Researcher: The target is an AraC family transcriptional regulator from Aeromicrobium, possibly just one domain of it. Its sequence is: MRQGTGEITVAGVRWNLHAGAMVWVPAGVVHDVALRAGADLLSLYANVDLRPADPSWSRARVLRTDRLLSALVEHLADDAPHPGRRHLCWTLYVDLMADATDLFDSMTLPTDPHARSVAEQILRAPGDPRGIEAWASGAGVSARTLMRAFVRDTGCTFGRWRTLARLNAGAALIVAGEPVHLVAEAVGYRTSSGFIASFRAEFGTTPERYRRRLR

The starting binder is a nanobody: QVQLVESGGGLVQAGGSLRLSCAASGSISSIIIMGWYRQAPGKERELVAAITNGGTALYADSVKGRFTISRDNAKNTVYLQMNSLKPEDTAVYYCNFKDFYYSGGGLFLEQYWGKGTPVTVSS

Structure prediction before any mutation:
Amino acid sequence: MRQGTGEITVAGVRWNLHAGAMVWVPAGVVHDVALRAGADLLSLYANVDLRPADPSWSRARVLRTDRLLSALVEHLADDAPHPGRRHLCWTLYVDLMADATDLFDSMTLPTDPHARSVAEQILRAPGDPRGIEAWASGAGVSARTLMRAFVRDTGCTFGRWRTLARLNAGAALIVAGEPVHLVAEAVGYRTSSGFIASFRAEFGTTPERYRRRLR
Amino acid sequence: QVQLVESGGGLVQAGGSLRLSCAASGSISSIIIMGWYRQAPGKERELVAAITNGGTALYADSVKGRFTISRDNAKNTVYLQMNSLKPEDTAVYYCNFKDFYYSGGGLFLEQYWGKGTPVTVSS
């Protein structure tokens, strides 16, 4: 995504995309794209032998881009490079992607109906302060049942899953131009410094640098 | 579907007061941030004030102490009380609502803008 926002569906999983996001789609995987007005998306298709060997590249990933990766994609998309240069550019691109940081780590929704309902509510209001006991009570299940469902269905604890949801929402608000301290409160952090620390740990950069890289 | 309607603008003498309001029509589930922006002729739109659903407010330096933002979550309405108005406050004022839209496992940020309400402060 060069500009704007959009949605991509890959193998039945939908992803929210913002400017500065890049999506890796494995060969043979079914996908759809829905763009919001004013969005700009650049697509490339690669031969399967160019995929990095690490098993994480056999699934869809949403990655943070940077200026070098974006320039490589634009250069390859313009059909300007002759075949030899195209190969070198693809080789460099794949090498740089091996170090790329996931922008939206696997935000899998639970399959359990109660846990799924809780997850969907959190996504709509990530700043909701309720702990797992309150969420479980509202869903009519025990906290243990809810926690086990999150671990089983998503691979994450409830707490970790909610942290990722809050940080993804925070990233969207940062891209939209909201001041960092307002974003921190809106997504459930008590302090801007706590939000910044979590954001940096997850995205590899501060919220302010993240905004600037998206121009 | 969702429409934002501003009201309360107009012509006022320097030192006077105006109260702007902006209400959402249509179905809106949760609004994370409500804000007021302004744009003077030949200038870029700038943030005036914003308020979260938790009540945390932020103000541009040029309006601190003179303007107050508030929101009514039950009515999906945001207010801007503008006191001690100066000719420099002359602009078209726009409300902006930010809402998270969830679809198919994905989270999207939706923004809504009002049509704008003119404010003129005469000296």

Where does it sit?

Modeller: Mainly against target helices bearing the hydrophobic Leu123, Ala169, Leu173 and Leu182, bordered by the acidic Glu178 and Glu185. The nanobody's binding loops, CDR1, CDR2 and CDR3, all take part. Numbering is sequential along each chain, with no antibody scheme. All structures and outcomes here are computed predictions, not measurements.

Researcher: How does the binder variant Phe108Tyr stack up against the start?

Modeller: Roughly level in predicted binding, so the start remains the incumbent, our best design so far. In CDR3, Phe108 rests against target Glu7 and Asn16. Tyrosine adds a hydroxyl and only grazes target Trp15 and Asn16.

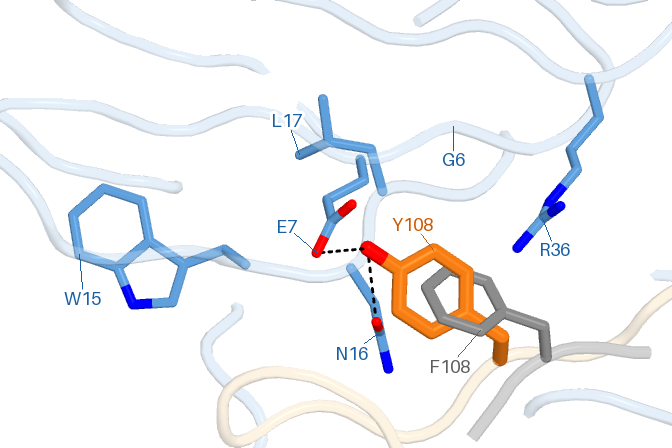
Phe108Tyr, with the old side chain gray, the new one orange and target residues, including Glu7, Trp15 and Asn16, blue. In every panel, a dashed line is a polar contact in that particular model; the text counts only contacts that most of the models share.

Researcher: Does Phe108Leu strengthen binding?

Modeller: No, modelled binding stays about the same. Leucine lies against target Trp15 and Asn16 instead of Glu7 and Asn16, which suggests the aromatic ring is dispensable.

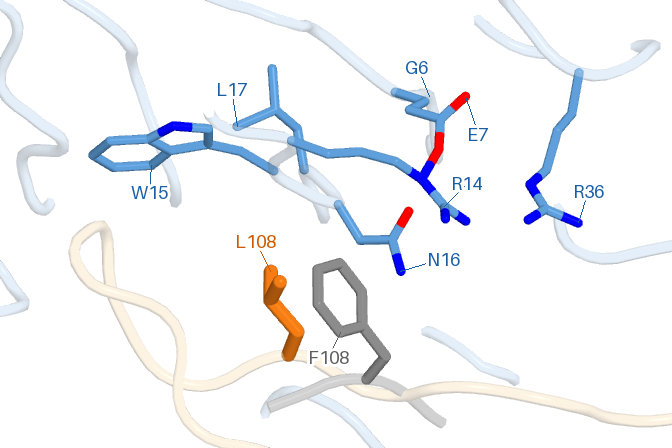
Phe108Leu beside target Glu7, Trp15 and Asn16.

Researcher: Would Ser103Asp, Leu107Met and Phe108Glu together be a gain or a loss?

Modeller: Neither, by prediction. Methionine keeps leucine's hydrophobic contact with target Leu123 and Ala169, though the backbone hydrogen bond to target Asn16 goes. Binder position 103 trades a faint touch on target Arg14 for one on Asn16, and the new glutamate merely brushes target His18.

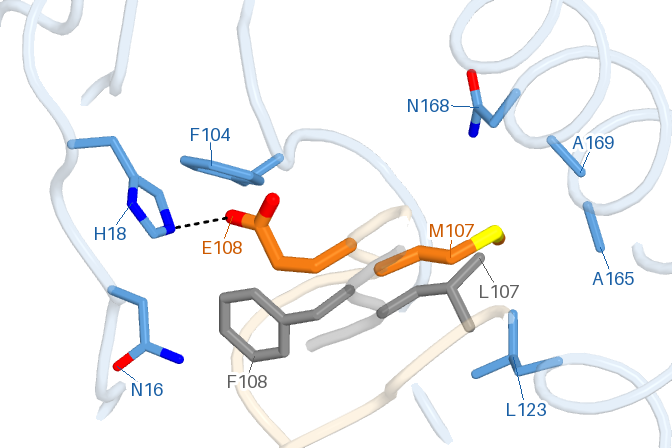
Leu107Met and Phe108Glu with target Asn16, His18, Leu123 and Ala169.

Researcher: Characterise the effect of Ile31Phe, Ile32Asn and Gln111Glu.

Modeller: Strongly unfavourable for predicted binding. Originally, binder Ile31 has no stable contact, Ile32 skims target Pro126, Leu173 and Ala186, and binder Gln111 skims target Ala176. The variant cannot be placed reliably. A polar asparagine may suit that nonpolar patch poorly, but no single mutation can be blamed.

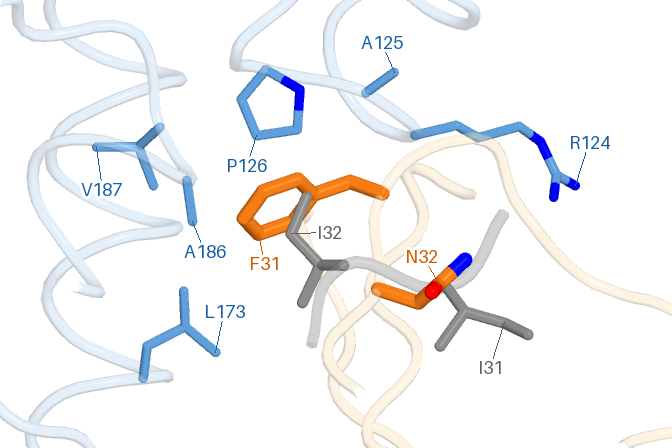
Ile31Phe and Ile32Asn laid onto the earlier pose, near target Pro126, Leu173 and Ala186.

Researcher: In your view, is Thr52Ile with Tyr102Phe and Gly104Asp a gain or a loss?

Modeller: Seemingly a wash in the prediction. In CDR2, isoleucine keeps threonine's contacts with target Leu182, Glu185 and Ala186, minus the hydrogen bond to Glu185. Phenylalanine keeps tyrosine's contacts with target Leu109 and Leu123 and adds Phe104. Aspartate loses glycine's backbone hydrogen bond to target Arg14 and finds no lasting partner.

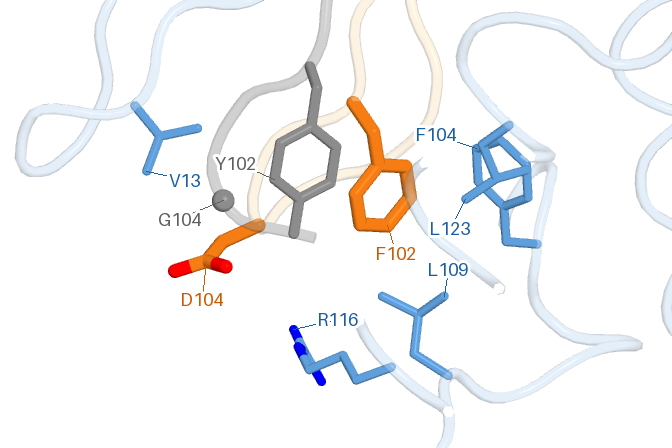
Tyr102Phe and Gly104Asp, with the old binder laid onto the new pose, near target Phe104, Leu109 and Leu123.

Researcher: How does Thr52Val alter recognition of the target?

Modeller: Predicted recognition is essentially unchanged. Valine, shaped like threonine, covers the same target residues but cannot hydrogen-bond to Glu185. Binder Thr56 picks up that bond, perhaps compensating.

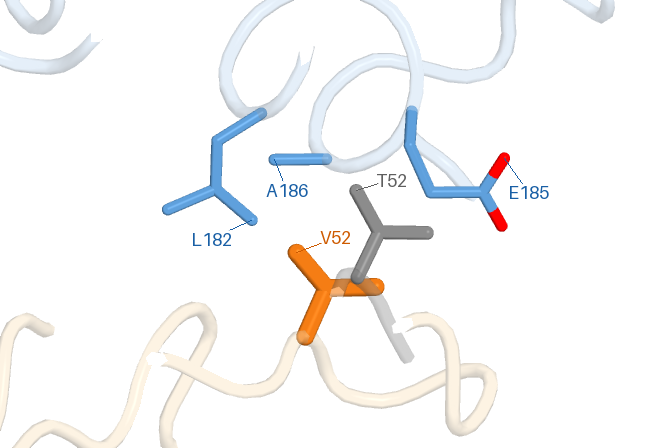
Thr52Val with target Leu182, Glu185 and Ala186.

Researcher: How does Phe108Val compare with the incumbent?

Modeller: About level in computed binding. The smaller valine retains contact with target Asn16 but not Glu7. In this pose, the position seems to ask little of its side chain.

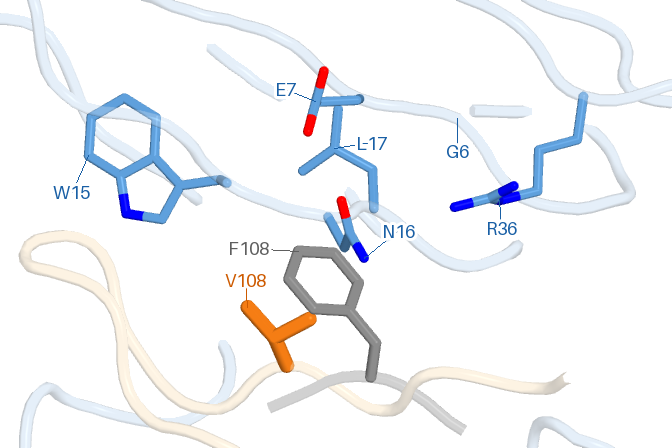
Phe108Val near target Glu7, Trp15 and Asn16.

Researcher: Does Lys98Tyr strengthen binding?

Modeller: No, predicted binding gets far weaker, and the start remains the incumbent. In CDR3, Lys98 forms a salt bridge with target Glu178, whereas the variant has no dependable pose. Losing the charge pair is a likely cause, though the ring's bulk could also matter.

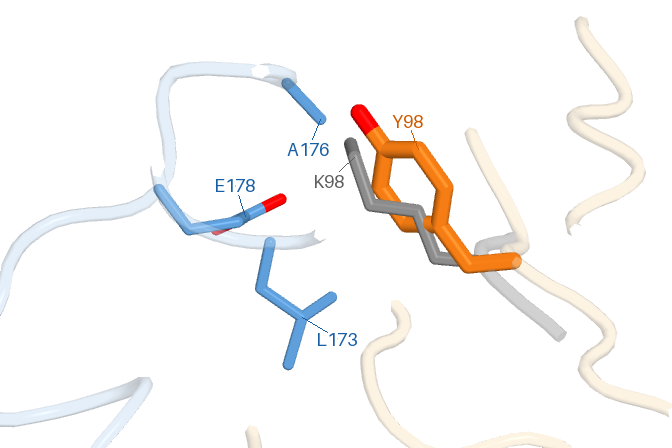
Lys98Tyr laid onto the earlier pose, beside target Leu173, Ala176 and Glu178.

Researcher: Would Ile32Trp, Ile33Tyr and Gly106Trp be a gain or a loss?

Modeller: A predicted gain, and this variant becomes the incumbent. In CDR1, Trp32 settles onto target Ala125, Pro126, Leu173 and Ala186, a patch isoleucine hardly reached. Binder Tyr33 exchanges isoleucine's packing against target Glu178 and Leu182 for a hydrogen bond to Glu178. In CDR3, where glycine only brushed target Arg14 and Asn16, tryptophan lies against target Trp15, Phe104 and Ser106 and hydrogen-bonds to the Phe104 backbone.

The binder's framework joins in, with Tyr37 hydrogen-bonding to target Glu178 and Leu47 meeting target Leu182, while binder Thr52 and Leu58 give up some contacts. Large aromatics plausibly fill unused space, but their individual contributions cannot be separated.

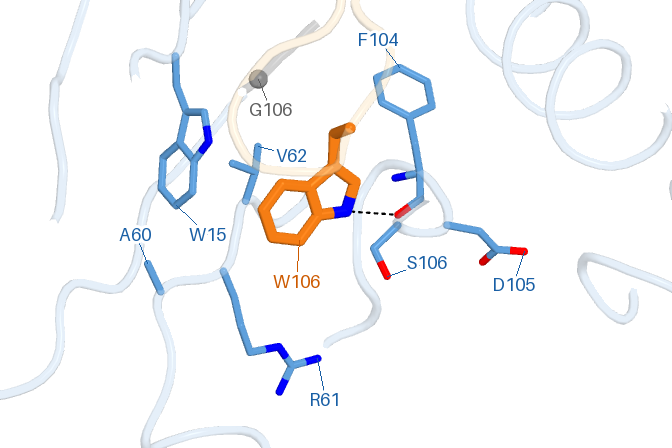
Gly106Trp, with the old binder laid onto the new pose, near target Trp15, Phe104 and Ser106.

Researcher: With those carried forward, characterise the effect of Tyr101Leu.

Modeller: Unfavourable: modelled binding suffers. The incumbent's Tyr101 rests on target Asn16 and hydrogen-bonds to its backbone. Leucine's side chain cannot make that bond and only grazes target Arg14.

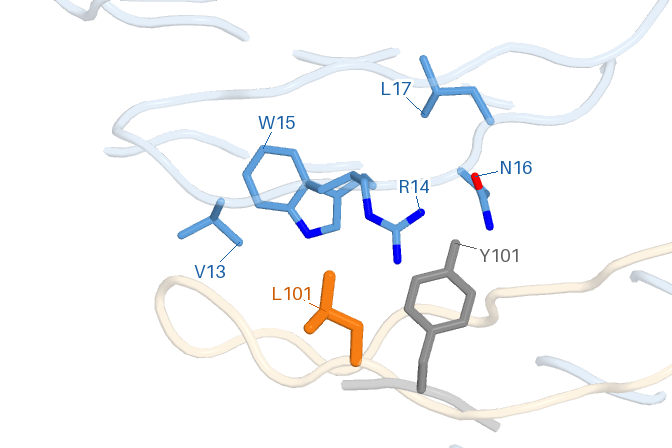
Tyr101Leu with target Arg14, Trp15 and Asn16.

Researcher: Do you read Ser103Leu as a gain or a loss?

Modeller: Seemingly a large loss in predicted binding. The incumbent's Ser103 hydrogen-bonds to the backbone of target Arg14, while leucine leans on target Trp15. Binder Tyr102 also loses its hold on target Met107 and Leu109, and binder Phe100 swaps target Pro126 for Ala172. The disturbance appears to spread along CDR3.

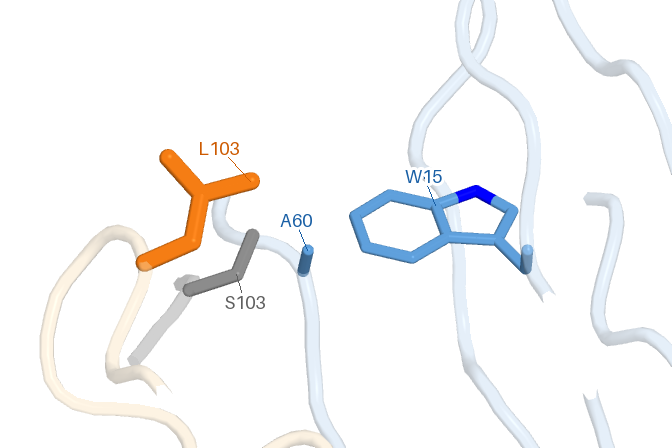
Ser103Leu, with the old binder laid onto the new pose, near target Trp15 and Ala60.

Researcher: How does Tyr101Asn alter recognition?

Modeller: Predicted recognition worsens. Asparagine loses both the packing and the hydrogen bond at target Asn16, with no consistent contact in their place. Taken with leucine, this suggests the position needs tyrosine's reach as well as its polar tip.

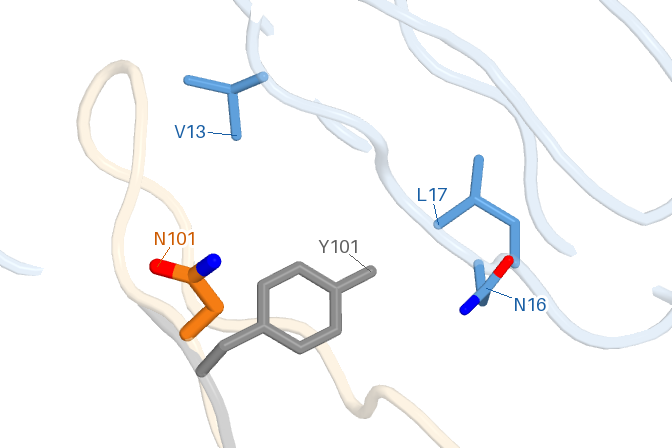
Tyr101Asn with target Val13, Asn16 and Leu17.

Researcher: How does Asn53Met with Leu107Phe and Gln111Phe stack up against the incumbent?

Modeller: Far behind it in predicted binding. The incumbent's Leu107 nestles among target Leu123, Asn168 and Ala169, while binder Asn53 and Gln111 lightly touch target Ala125 and Ala176, respectively. Phenylalanine might crowd a spot that earlier accepted flexible methionine, but with simultaneous mutations and no trustworthy pose, the cause is unresolved.

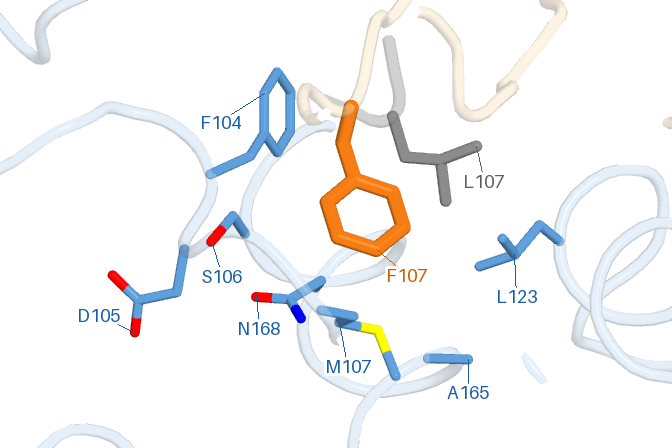
Leu107Phe among target Leu123, Ala165 and Asn168.

Researcher: Do Leu58Met, Ser103Arg and Phe108Leu strengthen binding?

Modeller: No, computed binding gets far weaker, and the pose shifts. Methionine keeps leucine's contacts with target Leu182 and Glu185 but drops Ala186. Arginine loses serine's bond to target Arg14, and binder position 108 loses the contacts it has in this incumbent, target Trp15 and Val62. Binder Tyr101 also leaves target Asn16. Given Ser103Leu, replacing serine is a suspect, though it is not isolated here.

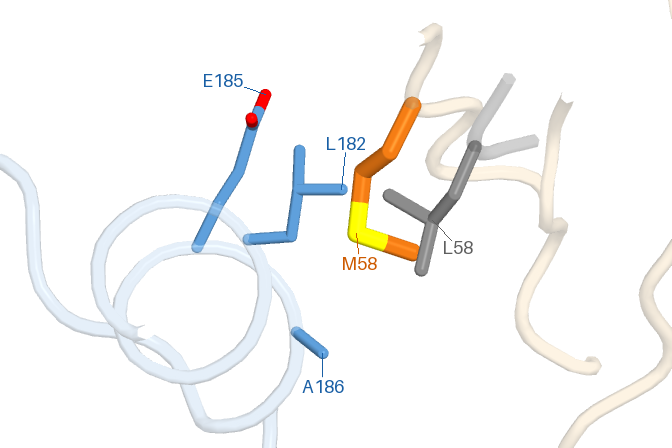
Leu58Met beside target Leu182, Glu185 and Ala186.

Researcher: Would Phe100Leu be a gain or a loss?

Modeller: A predicted gain, making this the new incumbent. Leucine keeps phenylalanine's contacts with target Pro126 and Ala169 but releases Leu173, which binder Tyr33 now meets. Binder Trp32 trades target Ala125 and Ala186 for Ala169 and Val187. The smaller side chain may leave room for the CDR1 aromatics to settle.

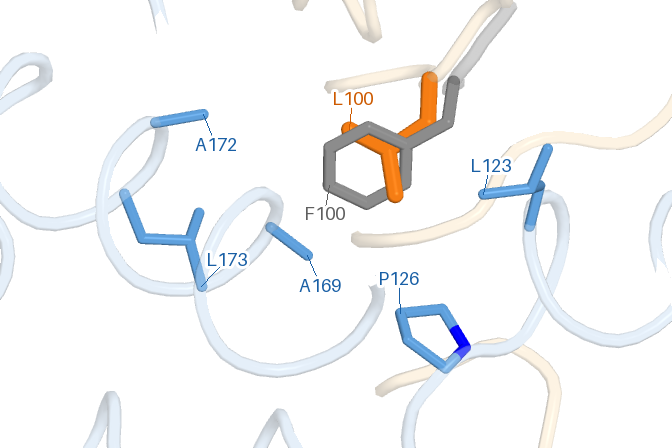
Phe100Leu with target Pro126, Ala169 and Leu173.

Researcher: Which design is best overall?

Modeller: The one carrying Ile32Trp, Ile33Tyr, Phe100Leu and Gly106Trp. It is predicted to bind far better than the start, with moderate confidence in its interface. Its sequence is: QVQLVESGGGLVQAGGSLRLSCAASGSISSIWYMGWYRQAPGKERELVAAITNGGTALYADSVKGRFTISRDNAKNTVYLQMNSLKPEDTAVYYCNFKDLYYSGGWLFLEQYWGKGTPVTVSS

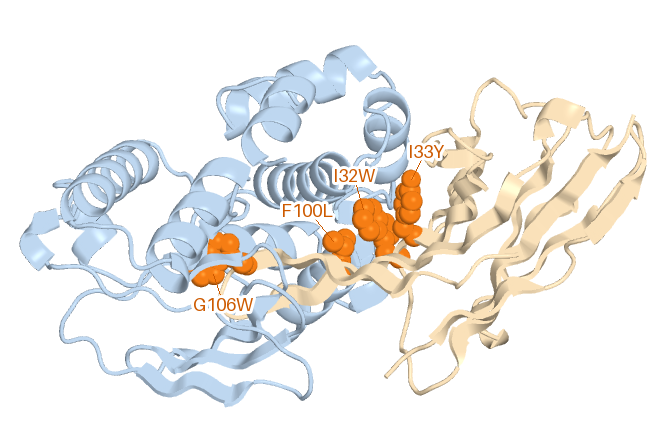
The final complex, with the target pale blue, the binder pale orange and side chains that differ from the start as orange spheres.

Researcher: What does this target want from a binder?

Modeller: The predictions favour hydrophobic cover over target Leu123, Pro126, Ala169 and Leu173, supplied by binder Trp32, Leu100, Tyr102 and Leu107, with leucine preferred to phenylalanine at 100 alongside the enlarged CDR1 residues. They favour surrounding target Glu178 with a positive charge, binder Lys98, and hydrogen-bond donors, binder Tyr33 and Tyr37. Binder Trp106 extends the interface to the loop around target Phe104.

Binder positions 52 and 108 tolerate substitution in the starting design but offer no gain. The predictions argue against replacing Lys98 with tyrosine and, once the new aromatics are present, against shortening Tyr101 or putting a bulky residue at Ser103, although those last two are not among the final model's main contacts.